# Reshaping an antibody against a PqqD family protein

The target is a PqqD family protein from Candidatus Altarchaeota.

Target sequence: MICPKAKGINKKSTGFKPVLVNDNEKAFIVDPKVFIVWSLCNGKNTIDDIRHKLEHKLGLGKKERIDVNILDVLSSLERIGLIEDQKLPAAT

Starting antibody Fv, with VH and VL each numbered sequentially: VH: EVKLEESGGGLVQPGGSMKLSCAASGFAFSDFGMNWVRQSPEKGLEWVAEIGSPLRRSAIYYAESVKERFTILRDDSKSSVYLQMNSLRAEDTGIYYCSRQAKQSFLFYTNYMDVWGAGTTVTVSS VL: DIQMTQSPTSLSASVGETVTITCRTSENIYAEVTWYQQKQGKSPQVLVYNTNILFDGVPSRFSGSGSGTQYSLKINSLQPEDFGTYYCQHSSEDHPTFGGGTKLEIK

Predicted complex (target, then binder):
Amino acid sequence: MICPKAKGINKKSTGFKPVLVNDNEKAFIVDPKVFIVWSLCNGKNTIDDIRHKLEHKLGLGKKERIDVNILDVLSSLERIGLIEDQKLPAAT
Amino acid sequence: EVKLEESGGGLVQPGGSMKLSCAASGFAFSDFGMNWVRQSPEKGLEWVAEIGSPLRRSAIYYAESVKERFTILRDDSKSSVYLQMNSLRAEDTGIYYCSRQAKQSFLFYTNYMDVWGAGTTVTVSS
Amino acid sequence: DIQMTQSPTSLSASVGETVTITCRTSENIYAEVTWYQQKQGKSPQVLVYNTNILFDGVPSRFSGSGSGTQYSLKINSLQPEDFGTYYCQHSSEDHPTFGGGTKLEIK
């Protein structure tokens, strides 16, 4: 997974528990950290870009690590249809 | 056996204060978010407050009707959740249930309640 | 807030009958419905979550269905222990929202 791209919609951008809806009209109430990851999936950010931006938004210092594995978050989002993997094109 | 046991209810005057307690047993308390839900004939079931597990950084949420008057707390070392109620009003009268949120993942909230206590009655009356 | 309207408000039925309780919502709730049973003088207990998934230990005579803005709980072959009040709950908002309840009484 190189540069993931978000799918689906944010049904509710207000309140304290974000809701994402996939293309099959299934709603998921997500953790705020998961919502930040999803919103950073623009097809151009690498996994490292997403991790760095998430850590910055959360105010984590250099010895503090996110208690969430970004790859596990992205894999779960892909499985439920909320991101698509932007794999590198074959060399031509 | 998974159990929730509320205590601390009773009669209180308007403007008074009361603290409810909920003792949990039979499960890994720190893995779960907890709720207070109240019930009255006039309003039926009404969510009051939520406190998340450490997975959710123990995030706290209140119903608008109780915000700034009620405080929810948890003590994972005692497997307990509390509700401090101040500036009580007649409309706060009801049966108060402690309830456990269904098991959470680090990704997704589960907002149904799979274990409920028997409830404790709060009566706010002159 | 999404409004949840249960119907009927009360229902009388005999042991052995099949009944259906309905919950309508003011907008699409994307199958985020939970059903609870509350027996007289007891606290609520979960029966069904995510519209149609039976909670562990719930008899198979209970079933849930629905989509969009309309959801149902069906109880086949009523037993004496099934009488009480049933609530739907929606939770894709910031907090749980409950229906007004359906009281199921023995005829």

All structures and outcomes here come from computation, not from laboratory measurement.

## 1. VH F108N and VL Y30S

With VH F108N in CDR-H3 and VL Y30S in CDR-L1, the modelled interface deteriorates sharply. Originally, the phenylalanine rests against target F28, V30 and I80, while the tyrosine covers target K11, V21, E25 and A27. Small polar replacements probably cannot fill either space, though the new complex is too uncertain to inspect. The starting design remains the incumbent, the best so far.

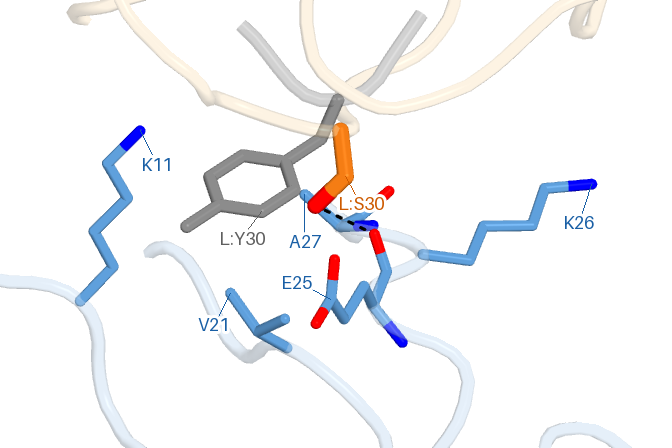
VL Y30S near target K11, V21, E25 and A27, with the old side chain gray, the new one orange and the target blue. Only one of the repeated predictions is pictured each time, with dashes for its possible hydrogen bonds; the description keeps to bonds found in a majority of the models.

## 2. VH F106W and L107V

Two CDR-H3 substitutions, VH F106W and L107V, leave the modelled interface essentially unchanged. Tryptophan extends the contact with target V68 to K33, V34 and V73. Valine keeps leucine's backbone hydrogen bond to target D31 and its contacts with V34 and V73, adding S76. Touching more residues brings no clear advantage, so neither substitution is kept.

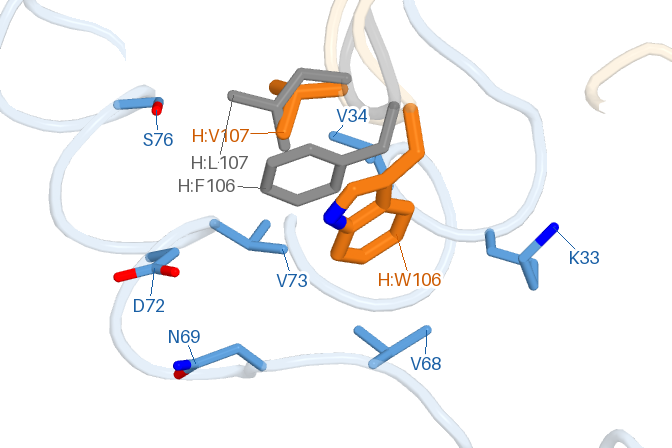
VH F106W and L107V beside target K33, V34, V68, V73 and S76.

## 3. VH L107I, VL E32K and VL S92L

Combining VH L107I with VL E32K and S92L improves the modelled interface greatly. Isoleucine preserves leucine's contacts, while both VL positions previously only grazed the target. Now VL K32 in CDR-L1 hydrogen-bonds to the backbone of target A27, and VL L92 in CDR-L3 lies against target K11 and V19. VL E27 also gains a salt bridge to target K11.

The new VL contacts are a plausible explanation, but no substitution is tested alone. All three carry forward in the new incumbent.

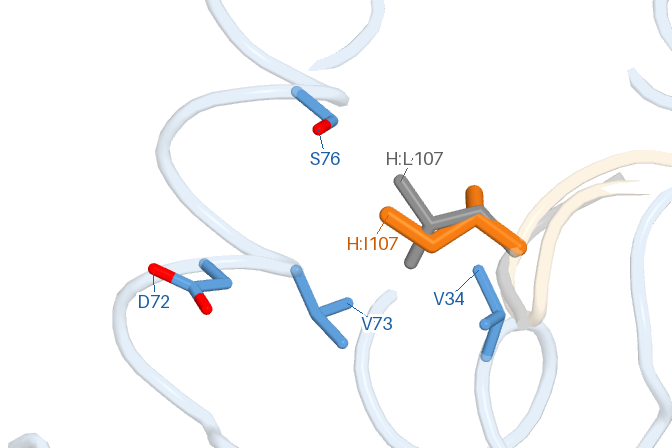
VH L107I beside target V34, D72, V73 and S76.

## 4. VH Y109K, VL N28Q and VL S91I

This design introduces VH Y109K with VL N28Q and S91I, and the modelled interface deteriorates severely. In the incumbent's CDR-H3, Y109 spans target K17 and I29 through P32, making a backbone hydrogen bond with I29. Both VL positions make only glancing contact. Lysine removes a broad ring and may be repelled by target K17, but no reliable arrangement emerges to check this.

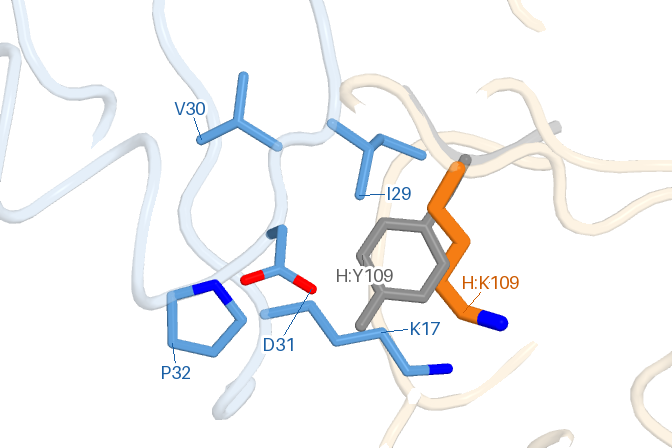
VH Y109K with target K17 and I29 through P32.

## 5. VH R56Y and Y109F

After VH R56Y and Y109F, the modelled interface deteriorates. R56, in CDR-H2, forms a salt bridge with target D31, whereas tyrosine there finds no lasting partner. VH F109 retains the backbone bond and most of the old ring's contacts, except target P32. The lost charge pair or the missing hydroxyl could be responsible, and added contacts from VL K32 and D94 do not compensate.

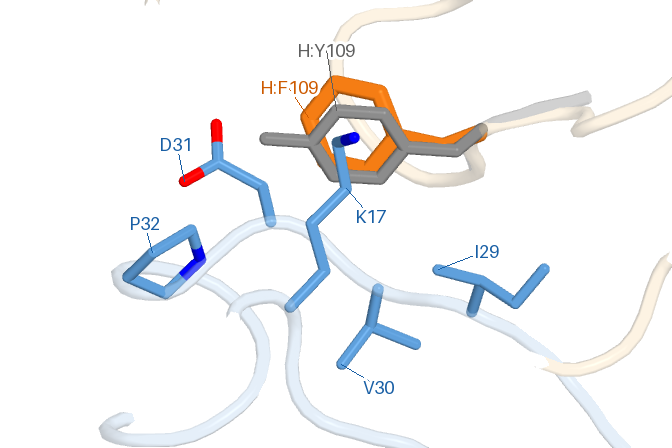
VH Y109F beside target K17, I29, V30, D31 and P32.

## 6. VH R56W, VL Y30D and VL S91T

VH R56W, VL Y30D and VL S91T together cause a large deterioration in the modelled interface. The antibody cannot be placed reliably, so any explanation is inference. Tryptophan cannot reproduce the salt bridge to target D31, and aspartate replaces a ring with a negative charge near target E25. VL S91, which only brushes target I29, has less to lose.

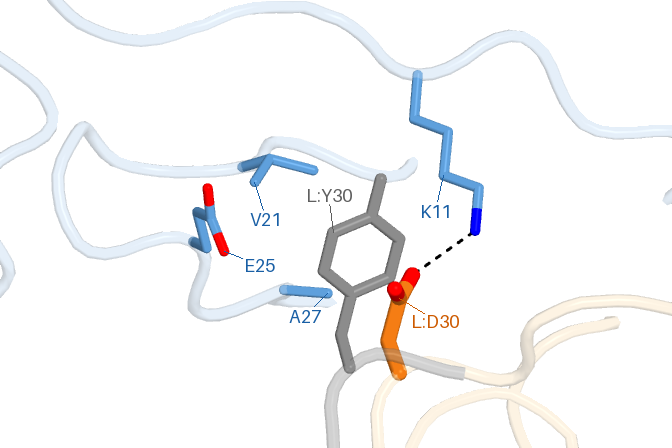
VL Y30D among target K11, V21, E25 and A27.

## 7. VH R56N and VL L92W

Pairing VH R56N with VL L92W makes the modelled interface much worse. Asparagine is shorter than arginine and lacks the charge that complements target D31. Tryptophan may be too bulky for the spot that leucine occupies against target K11 and V19. Without a dependable structure, both remain possibilities.

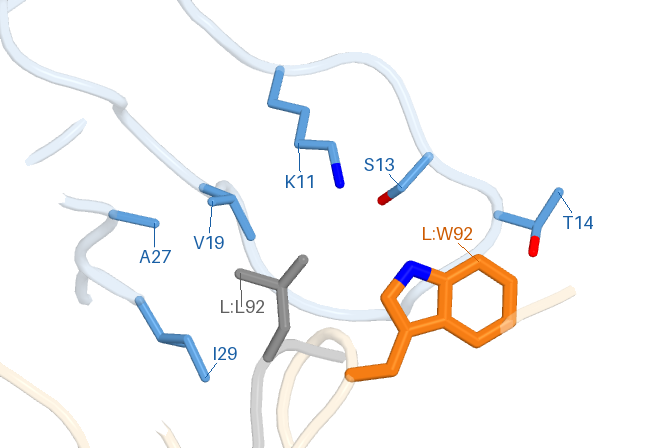
VL L92W near target K11, S13, T14 and V19.

## 8. VH Y109A, VL Y30W and VL D94M

The substitutions are VH Y109A, VL Y30W and VL D94M, and the modelled interface deteriorates steeply. The new contacts cannot be trusted, but alanine is presumably too small to cover the surface around target I29. Tryptophan enlarges the ring beside target V21, while methionine replaces a CDR-L3 aspartate that adjoins target F16 and K17.

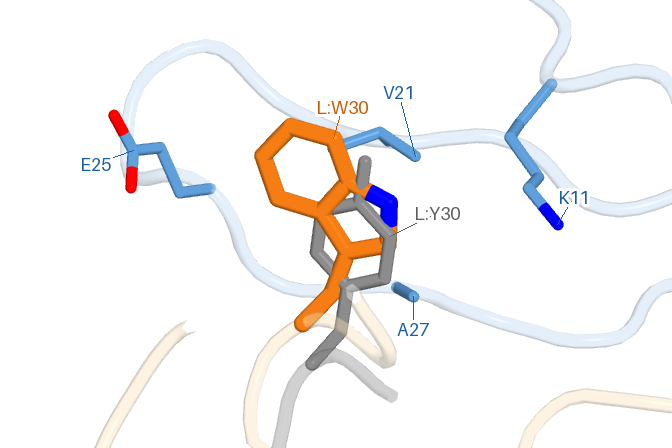
VL Y30W with target K11, V21, E25 and A27.

## 9. VH F106I and VL D94L

With VH F106I and VL D94L, the modelled interface deteriorates. Isoleucine reaches target V68, whereas the incumbent's phenylalanine only skims the target. However, VL D94 contacts target F16 and K17 and hydrogen-bonds to K17 through its own backbone; leucine trades all this for contact with G15. That target loop may favor a small polar neighbor.

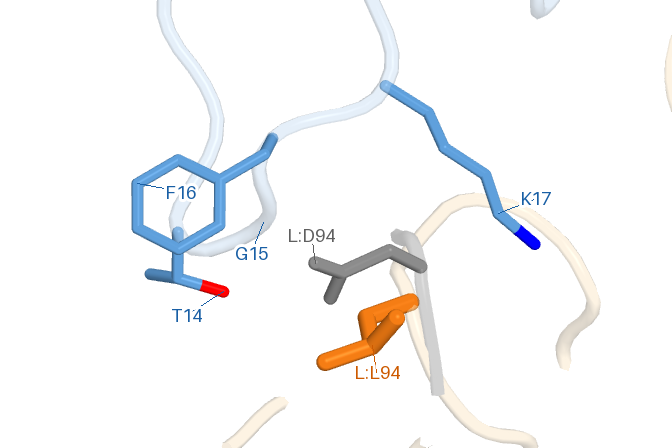
VL D94L alongside target T14, G15, F16 and K17.

## 10. VH F108W, VL Y30L and VL L92W

VH F108W joins VL Y30L and L92W, and the modelled interface suffers a major decline. No convincing placement results. All three replacements are hydrophobic, which suggests that shape matters too: tryptophans might crowd the patches around target F28 and V19, while leucine lacks tyrosine's flat reach across target V21 and E25.

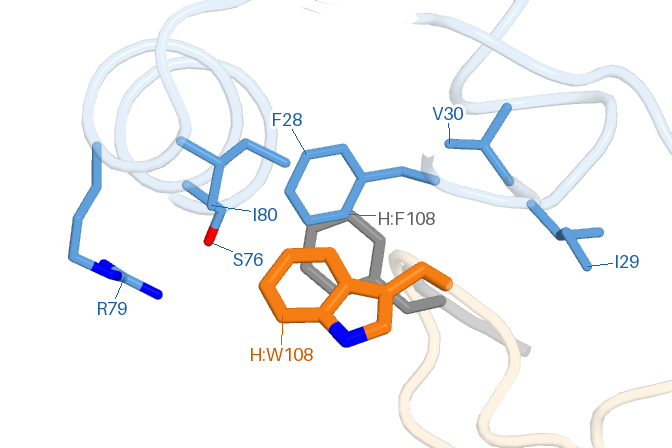
VH F108W near target F28, V30, S76 and I80.

## 11. VH F108L, VL Y30H and VL L92R

When VH F108L accompanies VL Y30H and L92R, the modelled interface deteriorates greatly. Leucine and histidine offer less surface than the aromatic residues beside target F28 and V21, respectively. Arginine brings a positive charge toward target K11. Each is a plausible liability, but the geometry is too uncertain to separate them.

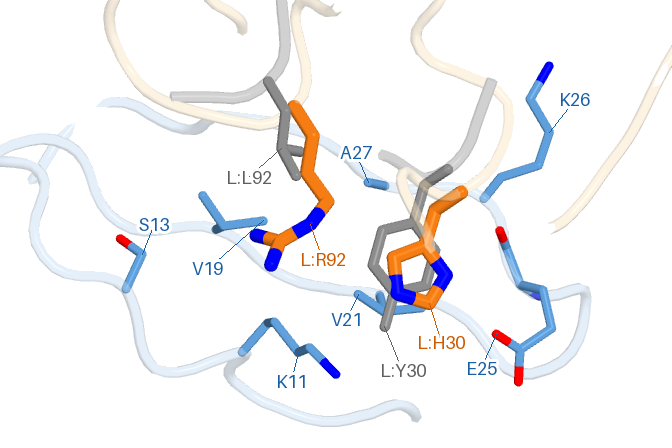
VL Y30H and L92R with target K11, V19, V21, E25 and A27.

## 12. VH Y109F and VL D94L

Bringing VH Y109F and VL D94L together produces a large deterioration in the modelled interface. Phenylalanine retains all of tyrosine's contacts, and leucine lies along target G15, F16 and K17. The visible loss is the hydrogen bond from VL D94 to target K17. Losing that bond and a negative charge near lysine may matter, though the contacts hardly explain so large a drop.

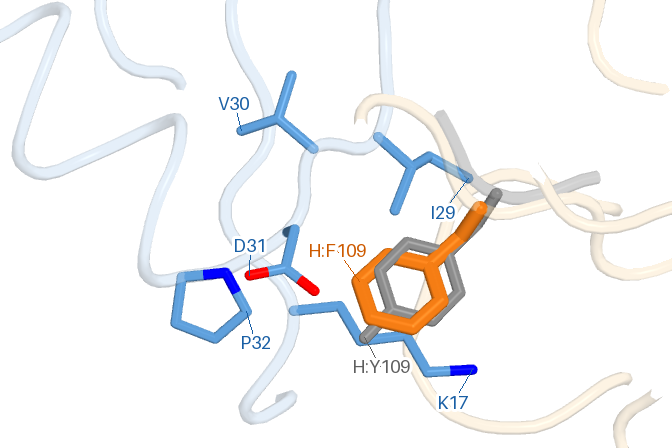
VH Y109F near target K17 and the I29 to P32 stretch.

## 13. VH Q101L, VH Y109F and VL D94L

Here VH Q101L is added to VH Y109F and VL D94L. The modelled interface deteriorates relative to the incumbent, though less than in design 12. Phenylalanine again preserves its contacts, while VL L94 touches only target F16 and lacks the hydrogen bond. VH R56 gains packing against target D31. VH position 101, in CDR-H3, has no persistent target contact before or after, so its apparent softening of the loss is probably indirect.

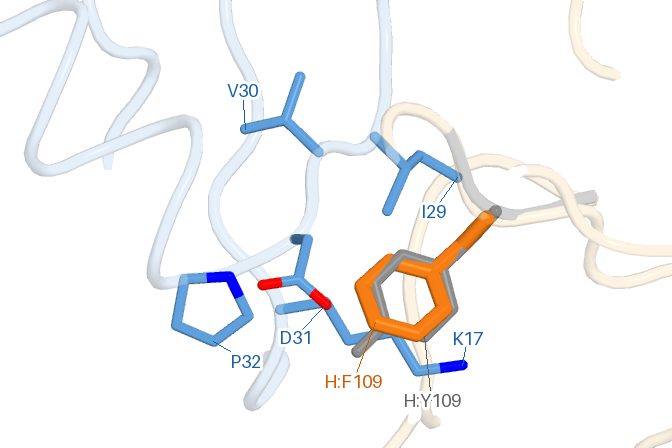
VH Y109F shown with target K17, I29, V30, D31 and P32.

## 14. VH F108V, VL Y30W and VL L92Q

Under VH F108V, VL Y30W and VL L92Q, the modelled interface worsens drastically. The new arrangement is unresolved. Valine probably cannot span target F28, V30 and I80, glutamine puts a polar group beside target V19, and tryptophan may fit the tyrosine's site poorly despite being aromatic.

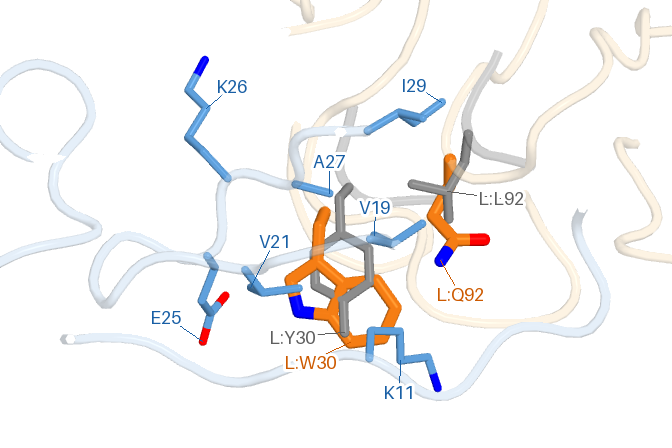
VL Y30W and L92Q beside target K11, V19, V21, E25 and A27.

## 15. VH F108N and VL K32N

VH F108N plus VL K32N makes the modelled interface deteriorate. VH N108 gives up the hydrophobic contacts with target F28, V30 and I80 and forms a backbone hydrogen bond with I29. The backbone bond to target D31 moves from VH I107 to VH F106, suggesting that CDR-H3 slips without its aromatic anchor. VL N32 also loses lysine's hydrogen bond to target A27.

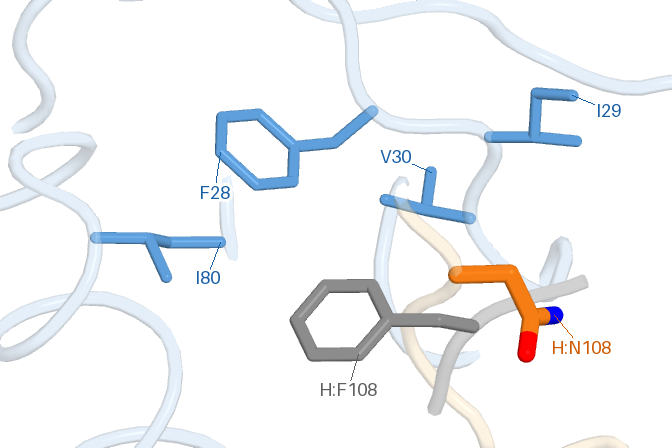
VH F108N beside target F28, I29, V30 and I80.

## 16. VH R57L and Y109P

Following VH R57L and Y109P, the modelled interface deteriorates sharply. In CDR-H2, leucine replaces a positive charge near target K33 with a packing contact, which looks helpful. Proline, however, has no backbone NH to donate, and the hydrogen bond with target I29 disappears. So does the salt bridge between VH R56 and target D31. These losses probably outweigh any relief from repulsion.

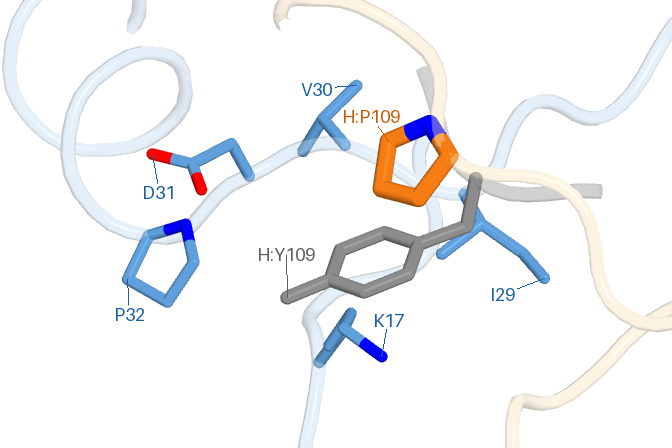
VH Y109P with target K17, I29, V30, D31 and P32.

## 17. VH F106Y and VL S91F

With VH F106Y and VL S91F, the modelled interface improves. Both positions previously made only light contact. Tyrosine now settles against target V68 and hydrogen-bonds to D72, plausibly through its added hydroxyl. In CDR-L3, phenylalanine meets target K17, whose long carbon chain can suit a ring.

VL K32 also gains packing against target A27, and VL D94 a hydrogen bond to the backbone of target K17. The two substitutions cannot be credited separately, and both enter the new incumbent.

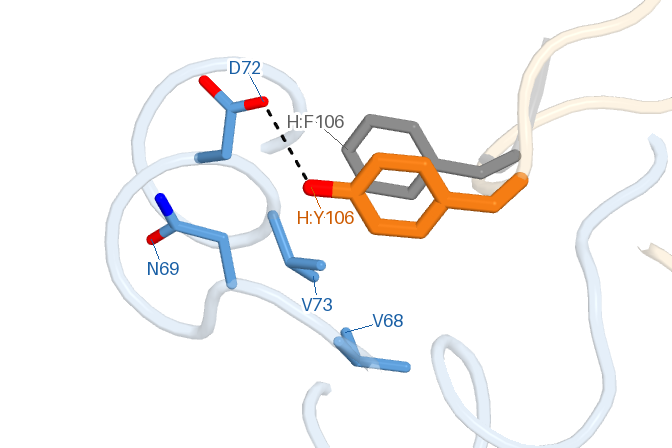
VH F106Y near target V68, N69, D72 and V73.

## 18. VH R56N, VL Y30D and VL K32Y

Applying VH R56N, VL Y30D and VL K32Y to this incumbent makes the modelled interface deteriorate severely. No trustworthy structure emerges. The design removes the side chains that bond to target D31 and the backbone of target A27, and again swaps a ring for an acid near target E25, all plausible costs.

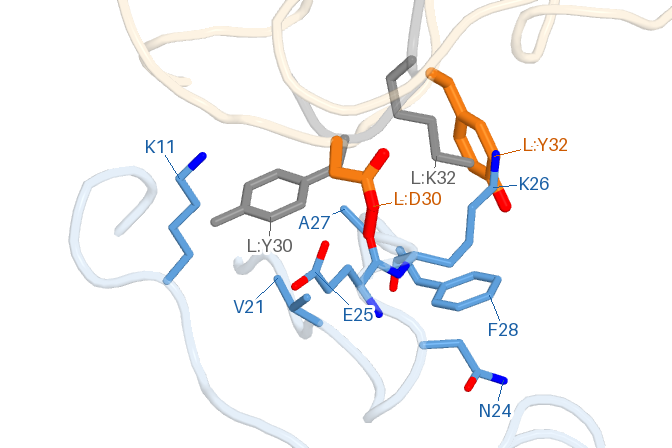
VL Y30D and K32Y among target K11, V21, E25, A27 and F28.

## The best design and what the target favors

Design 17 is the best overall, with a modelled interface greatly improved over the start. It carries VH F106Y and L107I, and VL E32K, S91F and S92L.

Final sequence: VH: EVKLEESGGGLVQPGGSMKLSCAASGFAFSDFGMNWVRQSPEKGLEWVAEIGSPLRRSAIYYAESVKERFTILRDDSKSSVYLQMNSLRAEDTGIYYCSRQAKQSYIFYTNYMDVWGAGTTVTVSS VL: DIQMTQSPTSLSASVGETVTITCRTSENIYAKVTWYQQKQGKSPQVLVYNTNILFDGVPSRFSGSGSGTQYSLKINSLQPEDFGTYYCQHFLEDHPTFGGGTKLEIK

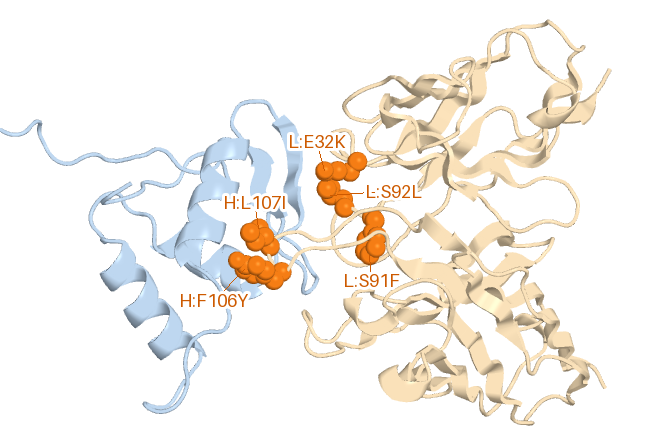
The final complex, with the target pale blue, the binder pale orange and side chains that differ from the start as orange spheres.

The predictions favor a CDR-H3 that pairs with the target's backbone, through VH I107 to target D31 and VH Y109 to target I29. Around those bonds, they favor an aliphatic side chain at VH 107, phenylalanine at VH 108 for the target's F28, V30 and I80 patch, and tyrosines at VH 106 and 109.

On VL, the preferred set is Y30 across target V21 and E25, K32 reaching the backbone of target A27, F91 against target K17, and D94 hydrogen-bonding along target G15 to K17. Leucine is retained at VL 92, although its earlier contacts are not prominent in the final model. Complementary charges surround this core: VH R56 with target D31, VH E50 with target K17, and VL E27 with target K11. Framework VH Y61 adds a ring against target F16 and K17.

The predictions disfavor designs that replace VH R56, F108 or Y109, or VL Y30, K32, L92 or D94, even with similar residues. Because these substitutions came in combinations, individual blame is uncertain. The favored approach is to preserve the aromatic anchors, backbone bonds and charge pairs, and add contacts from positions that only graze the target.